# Tuning a minibinder against a PadR protein, side chain by side chain

The target is Transcription regulator PadR N-terminal domain-containing protein.

Target sequence: MGTKADVWQGTLALMILRTLDALGPQHGYGIARRIEQTSGDRLSVNYGTLHPALLKLEQEGAISSEWGQSENGRRAKFYTLTRRGRTEMARASREWAEATAIMARFLGEGGGA

Starting binder: SNPALAALAAILADLQAKLDAGEKLTKSELDRIMDRADELFDEAMSDSDDPAEREEIEEVYFRVNFLYYFAIMRAPDDDQ

The predicted pose of the binder on its target:
Amino acid sequence: MGTKADVWQGTLALMILRTLDALGPQHGYGIARRIEQTSGDRLSVNYGTLHPALLKLEQEGAISSEWGQSENGRRAKFYTLTRRGRTEMARASREWAEATAIMARFLGEGGGA
Amino acid sequence: SNPALAALAAILADLQAKLDAGEKLTKSELDRIMDRADELFDEAMSDSDDPAEREEIEEVYFRVNFLYYFAIMRAPDDDQ
Repeated sequence: MGTKADVWQGTLALMILRTLDALGPQHGYGIARRIEQTSGDRLSVNYGTLHPALLKLEQEGAISSEWGQSENGRRAKFYTLTRRGRTEMARASREWAEATAIMARFLGEGGGA
Repeated sequence: SNPALAALAAILADLQAKLDAGEKLTKSELDRIMDRADELFDEAMSDSDDPAEREEIEEVYFRVNFLYYFAIMRAPDDDQ
């Protein structure tokens, strides 16, 4: 029961998991581009930000990866959401929803809700 | 030492520096870089039995491959 959850922590991780859930298997640039598009280009997702997040998620078993072939015929590493990843996504989504609800109370009646 | 790994790392450093500097690479230039990186990756992996070294080879290759896609997908068509 952590009432002051660090809502910033895992934000990129959750975006990655949601992206893979929506798109199915996808390579790193494809993930980055979808996140940028979904944010209305308010987020910039580059190599230095994305690679460590993907590595950590893979090490934790939330995603798996395999080399495959992109439409240009060249190798690309494709990431796939695992069953553990779906469980983690659900958990992180609930924590985010709780954190959002808590913050909304501090900002006054859900901020125009 | 693994000369193919060293060459692959040099490709990574050069590509990273060019992209950081805003240098525009043509699709042909990027494809040549990635062809070379593919050859070096296969060579480096075939020459290595050390798990730690193999992990480094894969990491360096992955970084080159990732930057390639970042660059190729944003590259303008040839100036011609």

Every structure here is computed, and every binding outcome is a prediction from those structures, not a measurement.

## 1. Binder positions 58, 61 and 67

Our baseline, the best design so far, begins as the starting binder. In its third helix, Glu58 has no steady partner, Tyr61 rests on the target's Trp67, and Leu67 on the target's Tyr47. What happens to binding if we change glutamate 58 to tyrosine, tyrosine 61 to phenylalanine and leucine 67 to alanine?

Nothing much is predicted, so the baseline stays. Both new rings meet the target's Trp67, and Phe61 also reaches its Arg75, perhaps offsetting the contact Ala67 gives up.

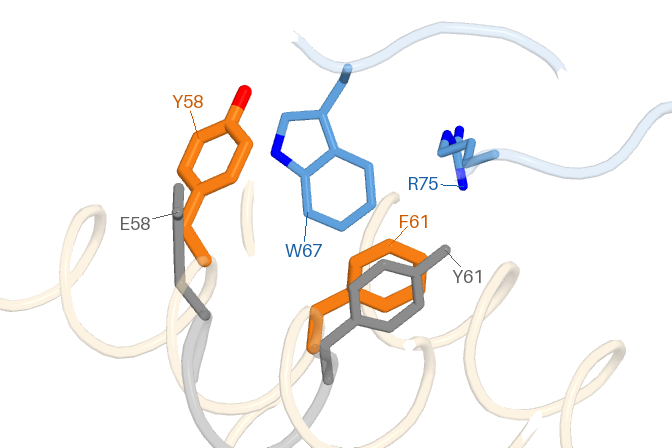
Tyrosine 61 to phenylalanine and glutamate 58 to tyrosine beside Trp67 and Arg75, with old side chains gray, new ones orange and target residues blue. Throughout, dashed lines are the polar contacts of just the one model drawn; the description keeps to bonds found in a majority of the models.

## 2. Binder position 73

The binder's Met73 lies against the target's Tyr29. Does methionine 73 to aspartate leave binding intact?

Yes, predicted binding is essentially untouched, and the baseline stands. Asp73 still leans on that tyrosine and adds a hydrogen bond, but some packing elsewhere slips.

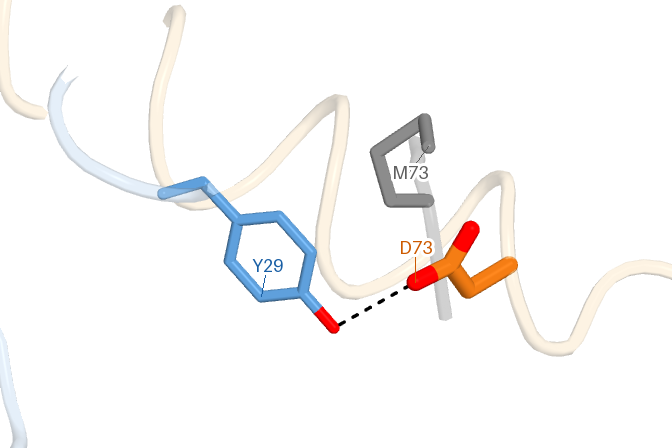
Methionine 73 to aspartate, with the target's Tyr29.

## 3. Binder position 42

Asp42, in the binder's second helix, forms a salt bridge with the target's Arg75. Does aspartate 42 to alanine make a weaker binder?

No, modelled binding is about the same, and we keep the baseline. Alanine makes no lasting contact, so this bridge appears dispensable.

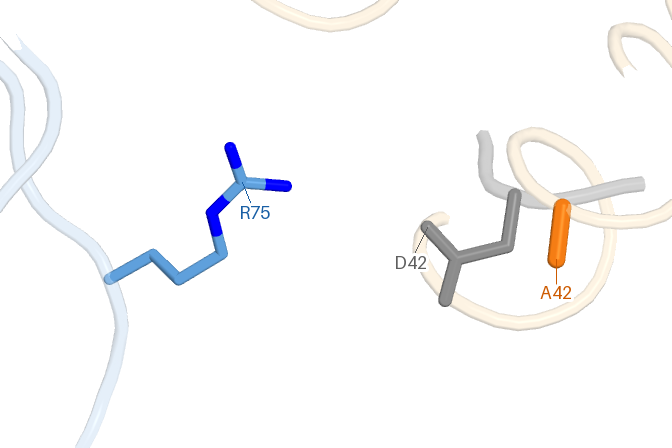
Aspartate 42 to alanine, with the target's Arg75.

## 4. Binder positions 34, 66 and 74

Both chains have an Arg74. The target's supports binder Met34, while the binder's grazes target Tyr29 and Glu36. Binder Phe66 nestles against target Gly28, Tyr47 and Leu50. With methionine 34 to tryptophan, phenylalanine 66 to tyrosine and arginine 74 to threonine, would the complex be more or less stable?

Much less stable, by prediction, so we discard the variant. Trp34 keeps its partner, and Tyr66 extends its packing and hydrogen-bonds to the backbone of target Val45. But Thr74 loses touch, and binder Asp38 switches from the target's Arg74 to Arg75. No one substitution can be blamed.

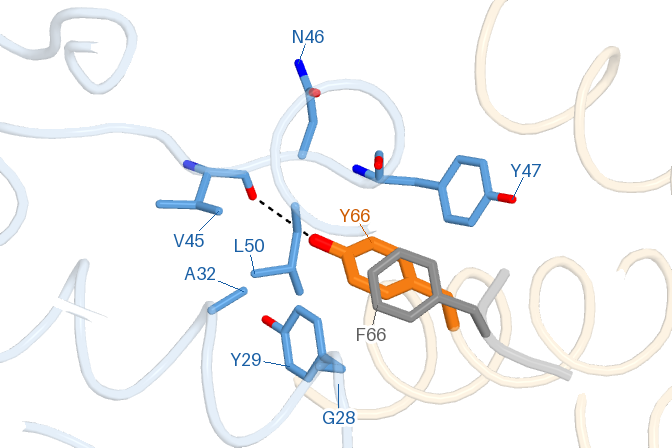
Phenylalanine 66 to tyrosine among target residues including Gly28, Val45, Tyr47 and Leu50.

## 5. Binder positions 62, 63 and 70

Binder Phe62 touches the target's His51, Trp67 and Lys77, Arg63 has no steady partner, and Phe70 covers the target's Tyr29, Ala32 and Asn46. Would a variant with phenylalanine 62 to leucine, arginine 63 to serine and phenylalanine 70 to tyrosine bind more weakly or more strongly?

More strongly, the prediction says, and it becomes the baseline. Leu62 trades the target's His51 for Tyr47, which Ser63 also touches, while Tyr70 keeps only Tyr29. Binder Phe41 and Glu58 now reach the target's Trp67, and Glu58 pairs with its Lys77. Smaller side chains may let the helix settle better.

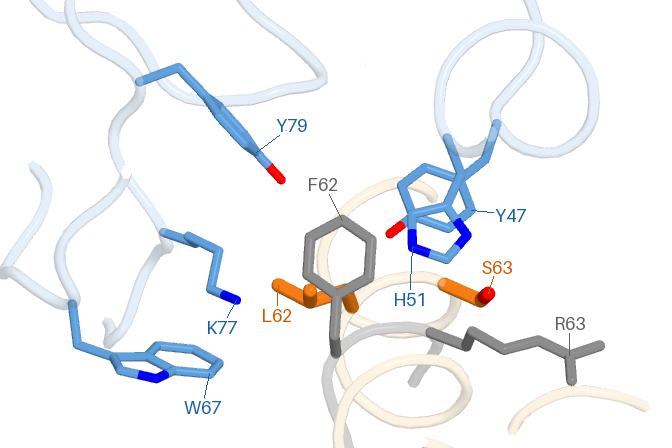
Phenylalanine 62 to leucine and arginine 63 to serine, near the target's Tyr47, His51, Trp67 and Lys77.

## 6. Binder positions 38, 62 and 72

Binder Asp38 pairs with the target's Arg74, Leu62 sits among the target's Tyr47, Trp67 and Lys77, and Ile72 makes no steady contact. Do aspartate 38 to valine, leucine 62 to arginine and isoleucine 72 to methionine together raise affinity?

No, predicted affinity falls sharply, and the baseline stays. The variant finds no reliable binding position. Removing an acid and placing a positive charge near the target's Lys77 could both hurt on this basic surface.

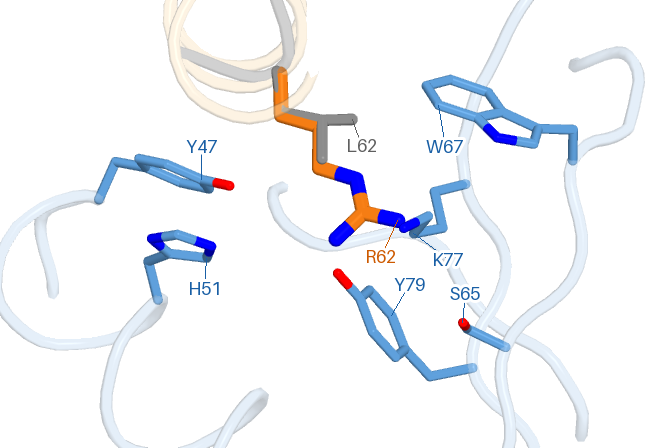
Leucine 62 to arginine, laid onto the earlier design's pose, near the target's Tyr47, Trp67 and Lys77.

## 7. Binder positions 34, 62 and 68

Binder Met34 and Tyr68 both lie on the target's Arg74, and Leu62 touches its Tyr47, Trp67 and Lys77. What happens with methionine 34 to leucine, leucine 62 to glutamate and tyrosine 68 to alanine?

Modelled binding gets far weaker, so none is kept. Leu34 holds its contact, Ala68 does not, and the binder shifts. Glu62 hydrogen-bonds to the target's His51 and Tyr79, which may not repay the cost of burying a charge.

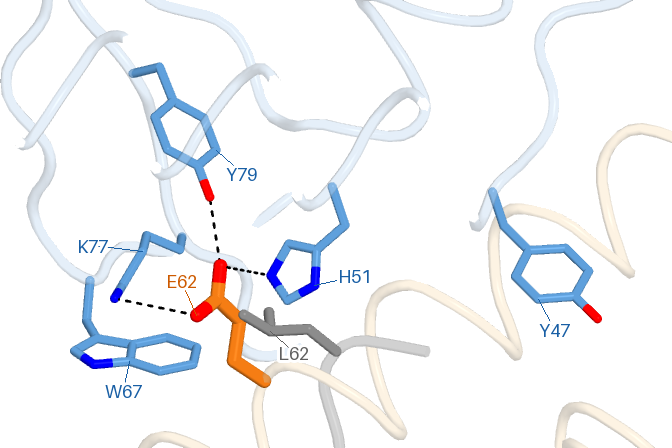
Leucine 62 to glutamate, with the target's Tyr47, His51, Trp67, Lys77 and Tyr79.

## 8. Binder positions 35, 66 and 73

Binder Asp35 pairs with the target's Arg74. Phe66 now spans target Gly28, Tyr29, Ala32, Asn46 and Tyr47, and Met73 just brushes Tyr29. Do aspartate 35 to tyrosine, phenylalanine 66 to glutamate and methionine 73 to leucine leave binding intact?

No, predicted binding is badly impaired, and the baseline holds. No dependable complex emerges. A carboxylate seems a poor replacement for a well-packed ring, though the lost acid at 35 may matter too.

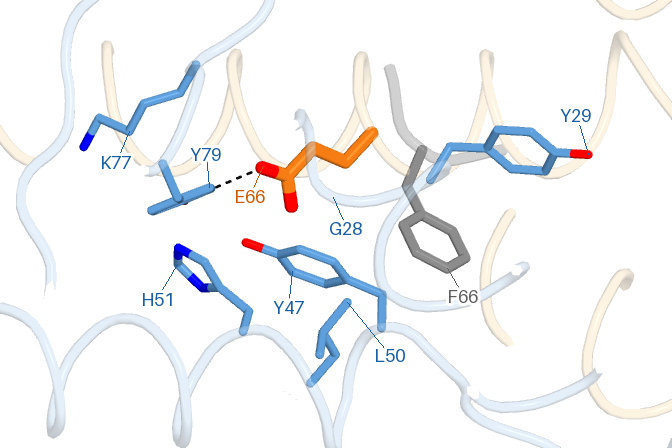
Phenylalanine 66 to glutamate, with target residues including Gly28, Tyr29 and Tyr47.

## 9. Binder position 62

Binder Leu62 lies against the target's Tyr47, Trp67 and Lys77. Does leucine 62 to phenylalanine, restoring the original residue, make a weaker binder?

Yes, it is predicted to be weaker, and leucine stays. The ring leaves Trp67 and Lys77 and lies among the target's Gly28, Tyr47, His51, Leu54 and Tyr79. A compact hydrophobic residue apparently fits better, suggesting that leucine contributed to variant 5's gain.

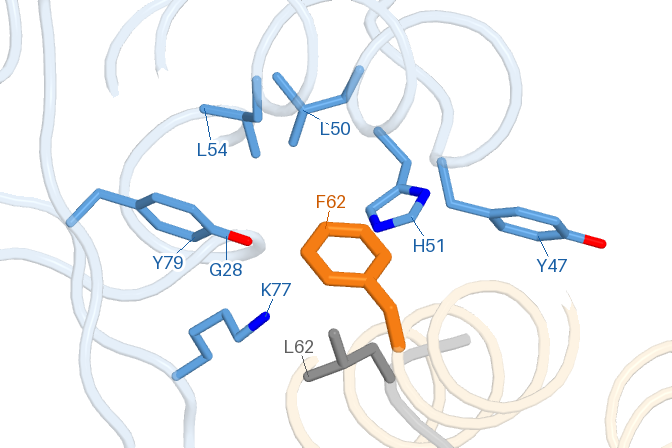
Leucine 62 to phenylalanine among target residues including Gly28, Tyr47, His51, Leu54 and Tyr79.

## 10. Binder positions 34, 58 and 74

Binder Met34 touches the target's Arg74, Glu58 engages its Trp67 and Lys77, and the binder's own Arg74 hydrogen-bonds to target Tyr29. Would methionine 34 to phenylalanine, glutamate 58 to lysine and arginine 74 to tyrosine make the complex more or less stable?

The computed complex is far less stable, so the baseline stays. Phe34 keeps its contact and Tyr74 hydrogen-bonds to target Glu36, but Lys58 loses both partners, plausibly repelled by the target's Lys77. Binder Asp38 also lets go of the target's Arg74.

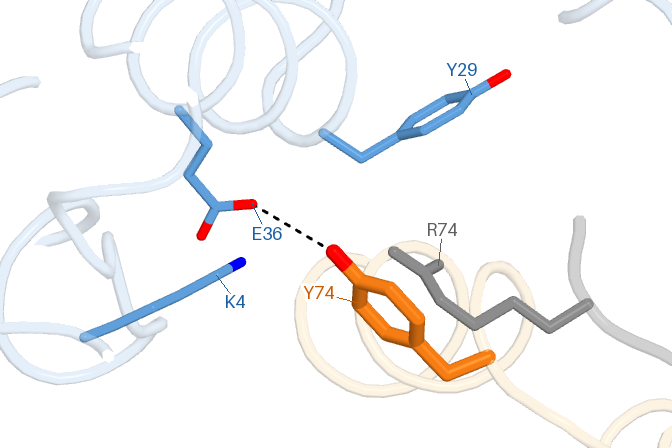
Arginine 74 to tyrosine, with the target's Lys4, Tyr29 and Glu36.

## 11. Binder position 69

Binder Tyr69 rests on the target's His27 and Tyr29 and hydrogen-bonds to its Ser70. Would the tyrosine 69 to phenylalanine variant bind more weakly or more strongly?

More strongly, according to the prediction, making this the new baseline. Phe69 keeps His27 and Tyr29 and now packs against the target's Ser70 and Arg74. Losing the hydroxyl seems to let the ring sit more snugly, outweighing the hydrogen bond.

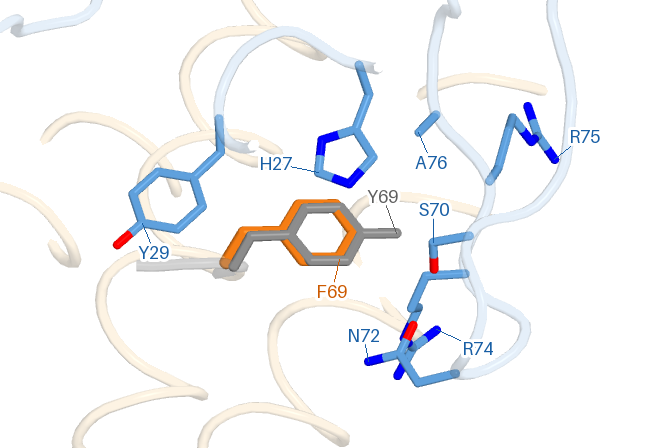
Tyrosine 69 to phenylalanine, with target residues including His27, Tyr29, Ser70 and Arg74.

## 12. Binder position 42

Binder Asp42 still pairs with the target's Arg75. Is aspartate 42 to tryptophan a gain-of-affinity substitution?

No, computed affinity drops steeply, and aspartate stays. Trp42 hardly reaches the arginine. Since alanine is tolerated in the starting binder, bulk is a likelier problem than the missing bridge, though the contacts don't explain so large a loss.

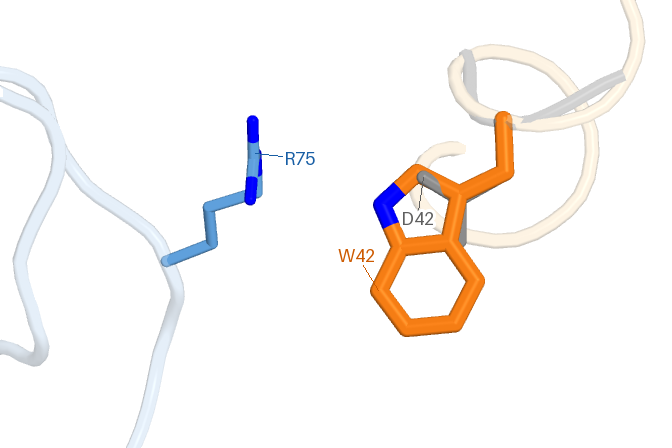
Aspartate 42 to tryptophan, with the target's Arg75.

## 13. Binder positions 66, 69 and 74

Binder Phe66 covers the target patch around Gly28 and Tyr47, and Phe69 spans target His27, Tyr29, Ser70 and Arg74. The binder's Arg74 hydrogen-bonds to target Tyr29 but sits near the like-charged Arg33. What happens with phenylalanine 66 to isoleucine, phenylalanine 69 to asparagine and arginine 74 to methionine?

Predicted binding gets much weaker, and we keep the baseline. Ile66 retains only the target's Tyr47, Asn69 only its Tyr29, and Met74 nothing steady. The lost aromatic surface probably outweighs any relief from repulsion.

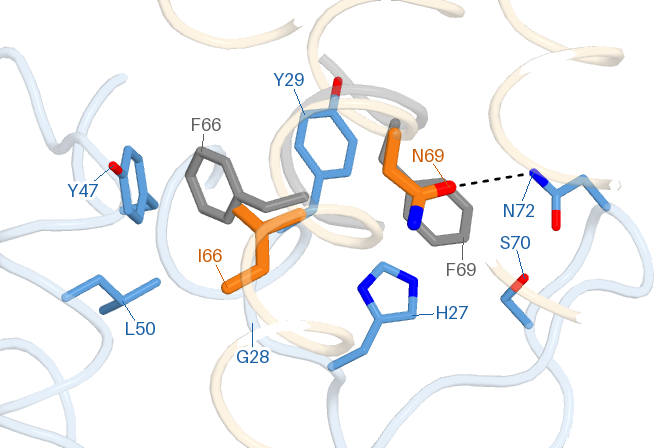
Phenylalanine 66 to isoleucine and phenylalanine 69 to asparagine, near the target's His27, Tyr29, Tyr47 and Ser70.

## 14. Binder positions 34, 58 and 62

Binder Met34 touches the target's Arg74, while Glu58 and Leu62 share its Trp67 and Lys77. Do methionine 34 to isoleucine, glutamate 58 to proline and leucine 62 to tryptophan leave binding intact?

No, modelled binding suffers, so the baseline stays. Ile34 keeps its partner, but Pro58 loses contact and may strain the helix. Trp62 hydrogen-bonds to target Tyr79 yet leaves Trp67, much as phenylalanine does in variant 9.

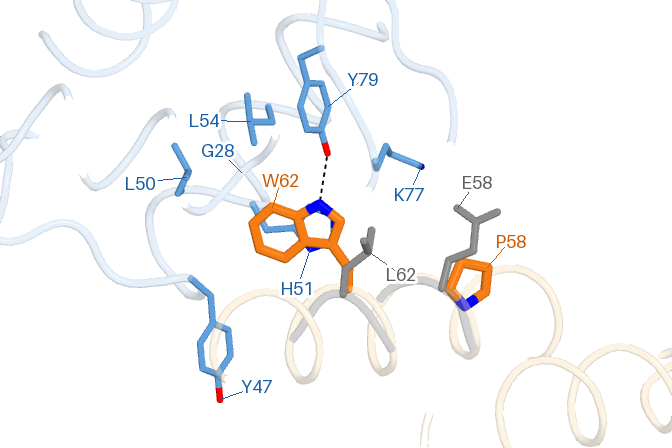
Leucine 62 to tryptophan and glutamate 58 to proline, near the target's Tyr47, His51, Lys77 and Tyr79.

## 15. Binder position 72

Binder Ile72 has no steady target partner. Does isoleucine 72 to leucine make a weaker binder?

No, predicted binding is about level, and the baseline is unchanged. Leu72 only skims the target's Asn72, probably too lightly to matter.

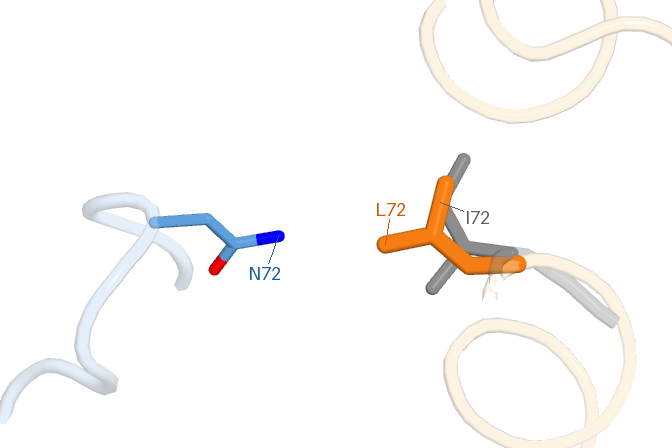
Isoleucine 72 to leucine, with the target's Asn72.

## 16. Binder positions 41, 63 and 69

Binder Phe41 touches the target's Trp67 and Arg75, Ser63 its Tyr47, and Phe69 its His27, Tyr29, Ser70 and Arg74. Would phenylalanine 41 to tyrosine, serine 63 to leucine and phenylalanine 69 to asparagine make the complex more or less stable?

Less stable in the prediction, so none is adopted. Tyr41 keeps only the target's Arg75, and Leu63 stays on Tyr47. Asn69 again holds just Tyr29, making the missing ring a plausible cause.

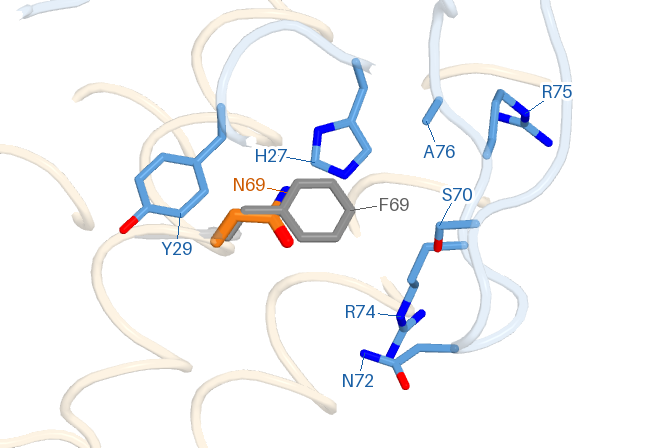
Phenylalanine 69 to asparagine, with target residues including His27, Tyr29, Ser70 and Arg74.

## 17. Binder position 52

Ala52, early in the binder's third helix, has no steady target contact. Would the alanine 52 to aspartate variant bind more weakly or more strongly?

Probably neither: the predictions are roughly equal, and the baseline remains. Asp52 finds no partner either.

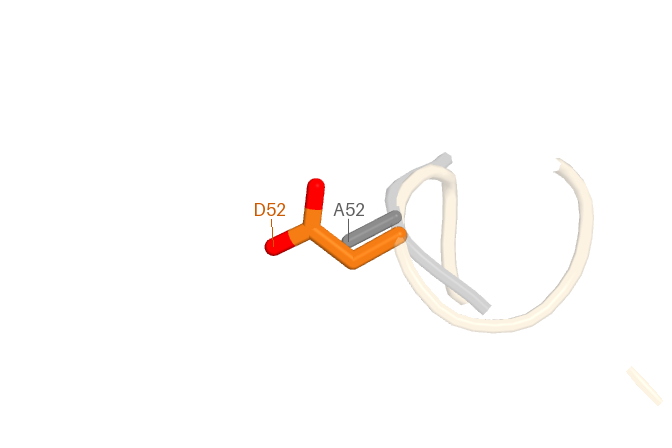
Alanine 52 to aspartate, with no target residue close enough to draw.

## 18. Binder positions 41, 72 and 73

Binder Phe41 touches the target's Trp67 and Arg75, Ile72 has no partner, and Met73 grazes the target's Tyr29. Do phenylalanine 41 to tyrosine, isoleucine 72 to leucine and methionine 73 to aspartate together raise affinity?

Yes, predicted affinity improves, and all three enter the baseline. Tyr41 rests on the target's Trp67, and Leu72 skims its Asn72. Asp73 packs against and hydrogen-bonds to target Tyr29, and forms a salt bridge with Arg33, which no longer crowds the binder's Arg74.

That bridge, absent in variant 2, could explain the gain. Still, Asp73 and Leu72 are each neutral alone in earlier baselines, so the credit belongs to the combination.

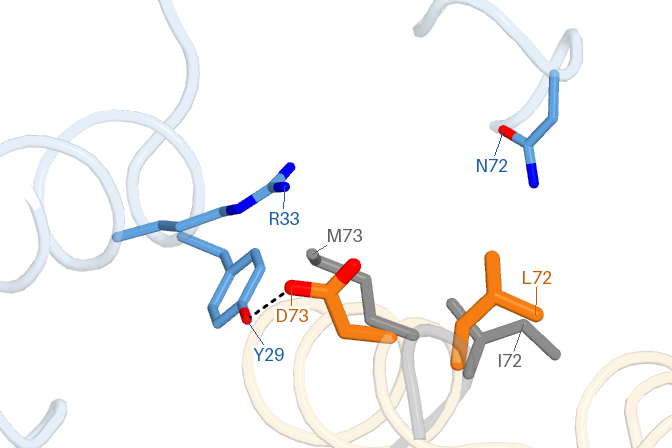
Methionine 73 to aspartate and isoleucine 72 to leucine, with the target's Tyr29, Arg33 and Asn72.

## 19. Binder position 70

Binder Tyr70 lies on the target's Tyr29. What happens with tyrosine 70 to isoleucine?

Computed binding gets weaker, so tyrosine stays. Ile70 still touches Tyr29, but its neighbors loosen: binder Phe69 leaves target Arg74, Asp73 loses its salt bridge, and binder Arg74 its hydrogen bond. An aromatic ring here may brace this stretch of helix.

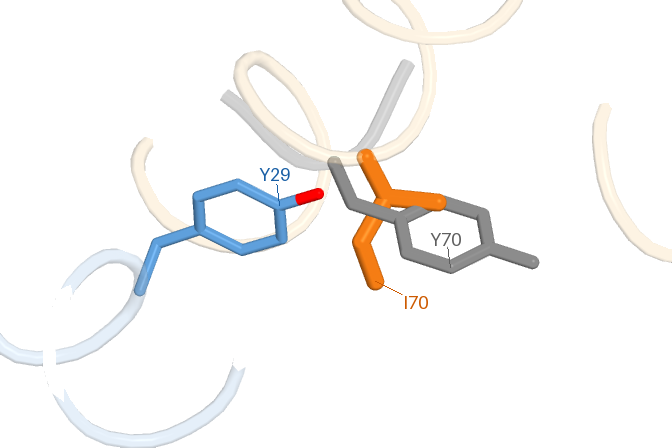
Tyrosine 70 to isoleucine, with the target's Tyr29.

## What this target wants

The best design is variant 18, which carries forward the substitutions of variants 5 and 11. It is predicted to bind far better than the starting binder, with a confidently modelled interface.

Final binder: SNPALAALAAILADLQAKLDAGEKLTKSELDRIMDRADELYDEAMSDSDDPAEREEIEEVYLSVNFLYFYALDRAPDDDQ

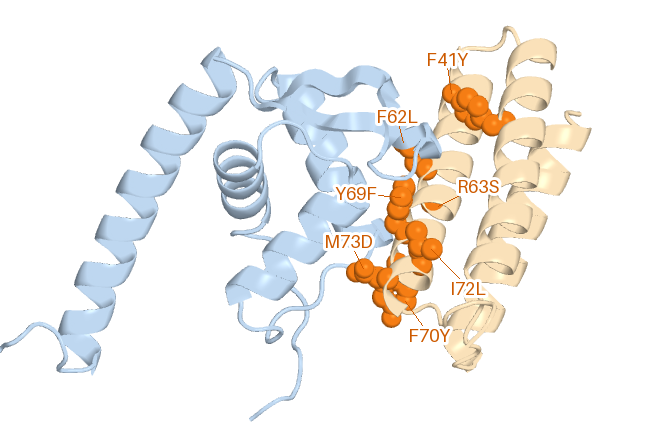
The final complex, with the target pale blue, the binder pale orange and side chains that differ from the start as orange spheres.

The predictions favor a cluster of rings on the binder's third helix, around the target's Tyr29: phenylalanine at 66, phenylalanine over tyrosine at 69, and tyrosine over isoleucine at 70. At 62 they favor compact leucine against the target's Trp67 and Lys77, with binder Tyr41 and Tyr61 also covering Trp67 and Ser63 touching target Tyr47.

Around that core, the favored design offers acids to the target's basic residues. Binder Asp31, Asp35 and Asp38 pair with target Arg74, which Met34 and Tyr68 also pack against. Binder Glu58 pairs with target Lys77, and Asp73 with target Arg33. Position 42 can give up its acid for alanine, and positions 52 and 72 tolerate the single swaps tried.

The clearest things to avoid are a large ring at 62, tryptophan at 42 and isoleucine at 70. Charges at 62 or 66, asparagine at 69, lysine or proline at 58, and replacing the binder's Met34 or Arg74 also accompany weaker predicted binding, though only alongside other substitutions.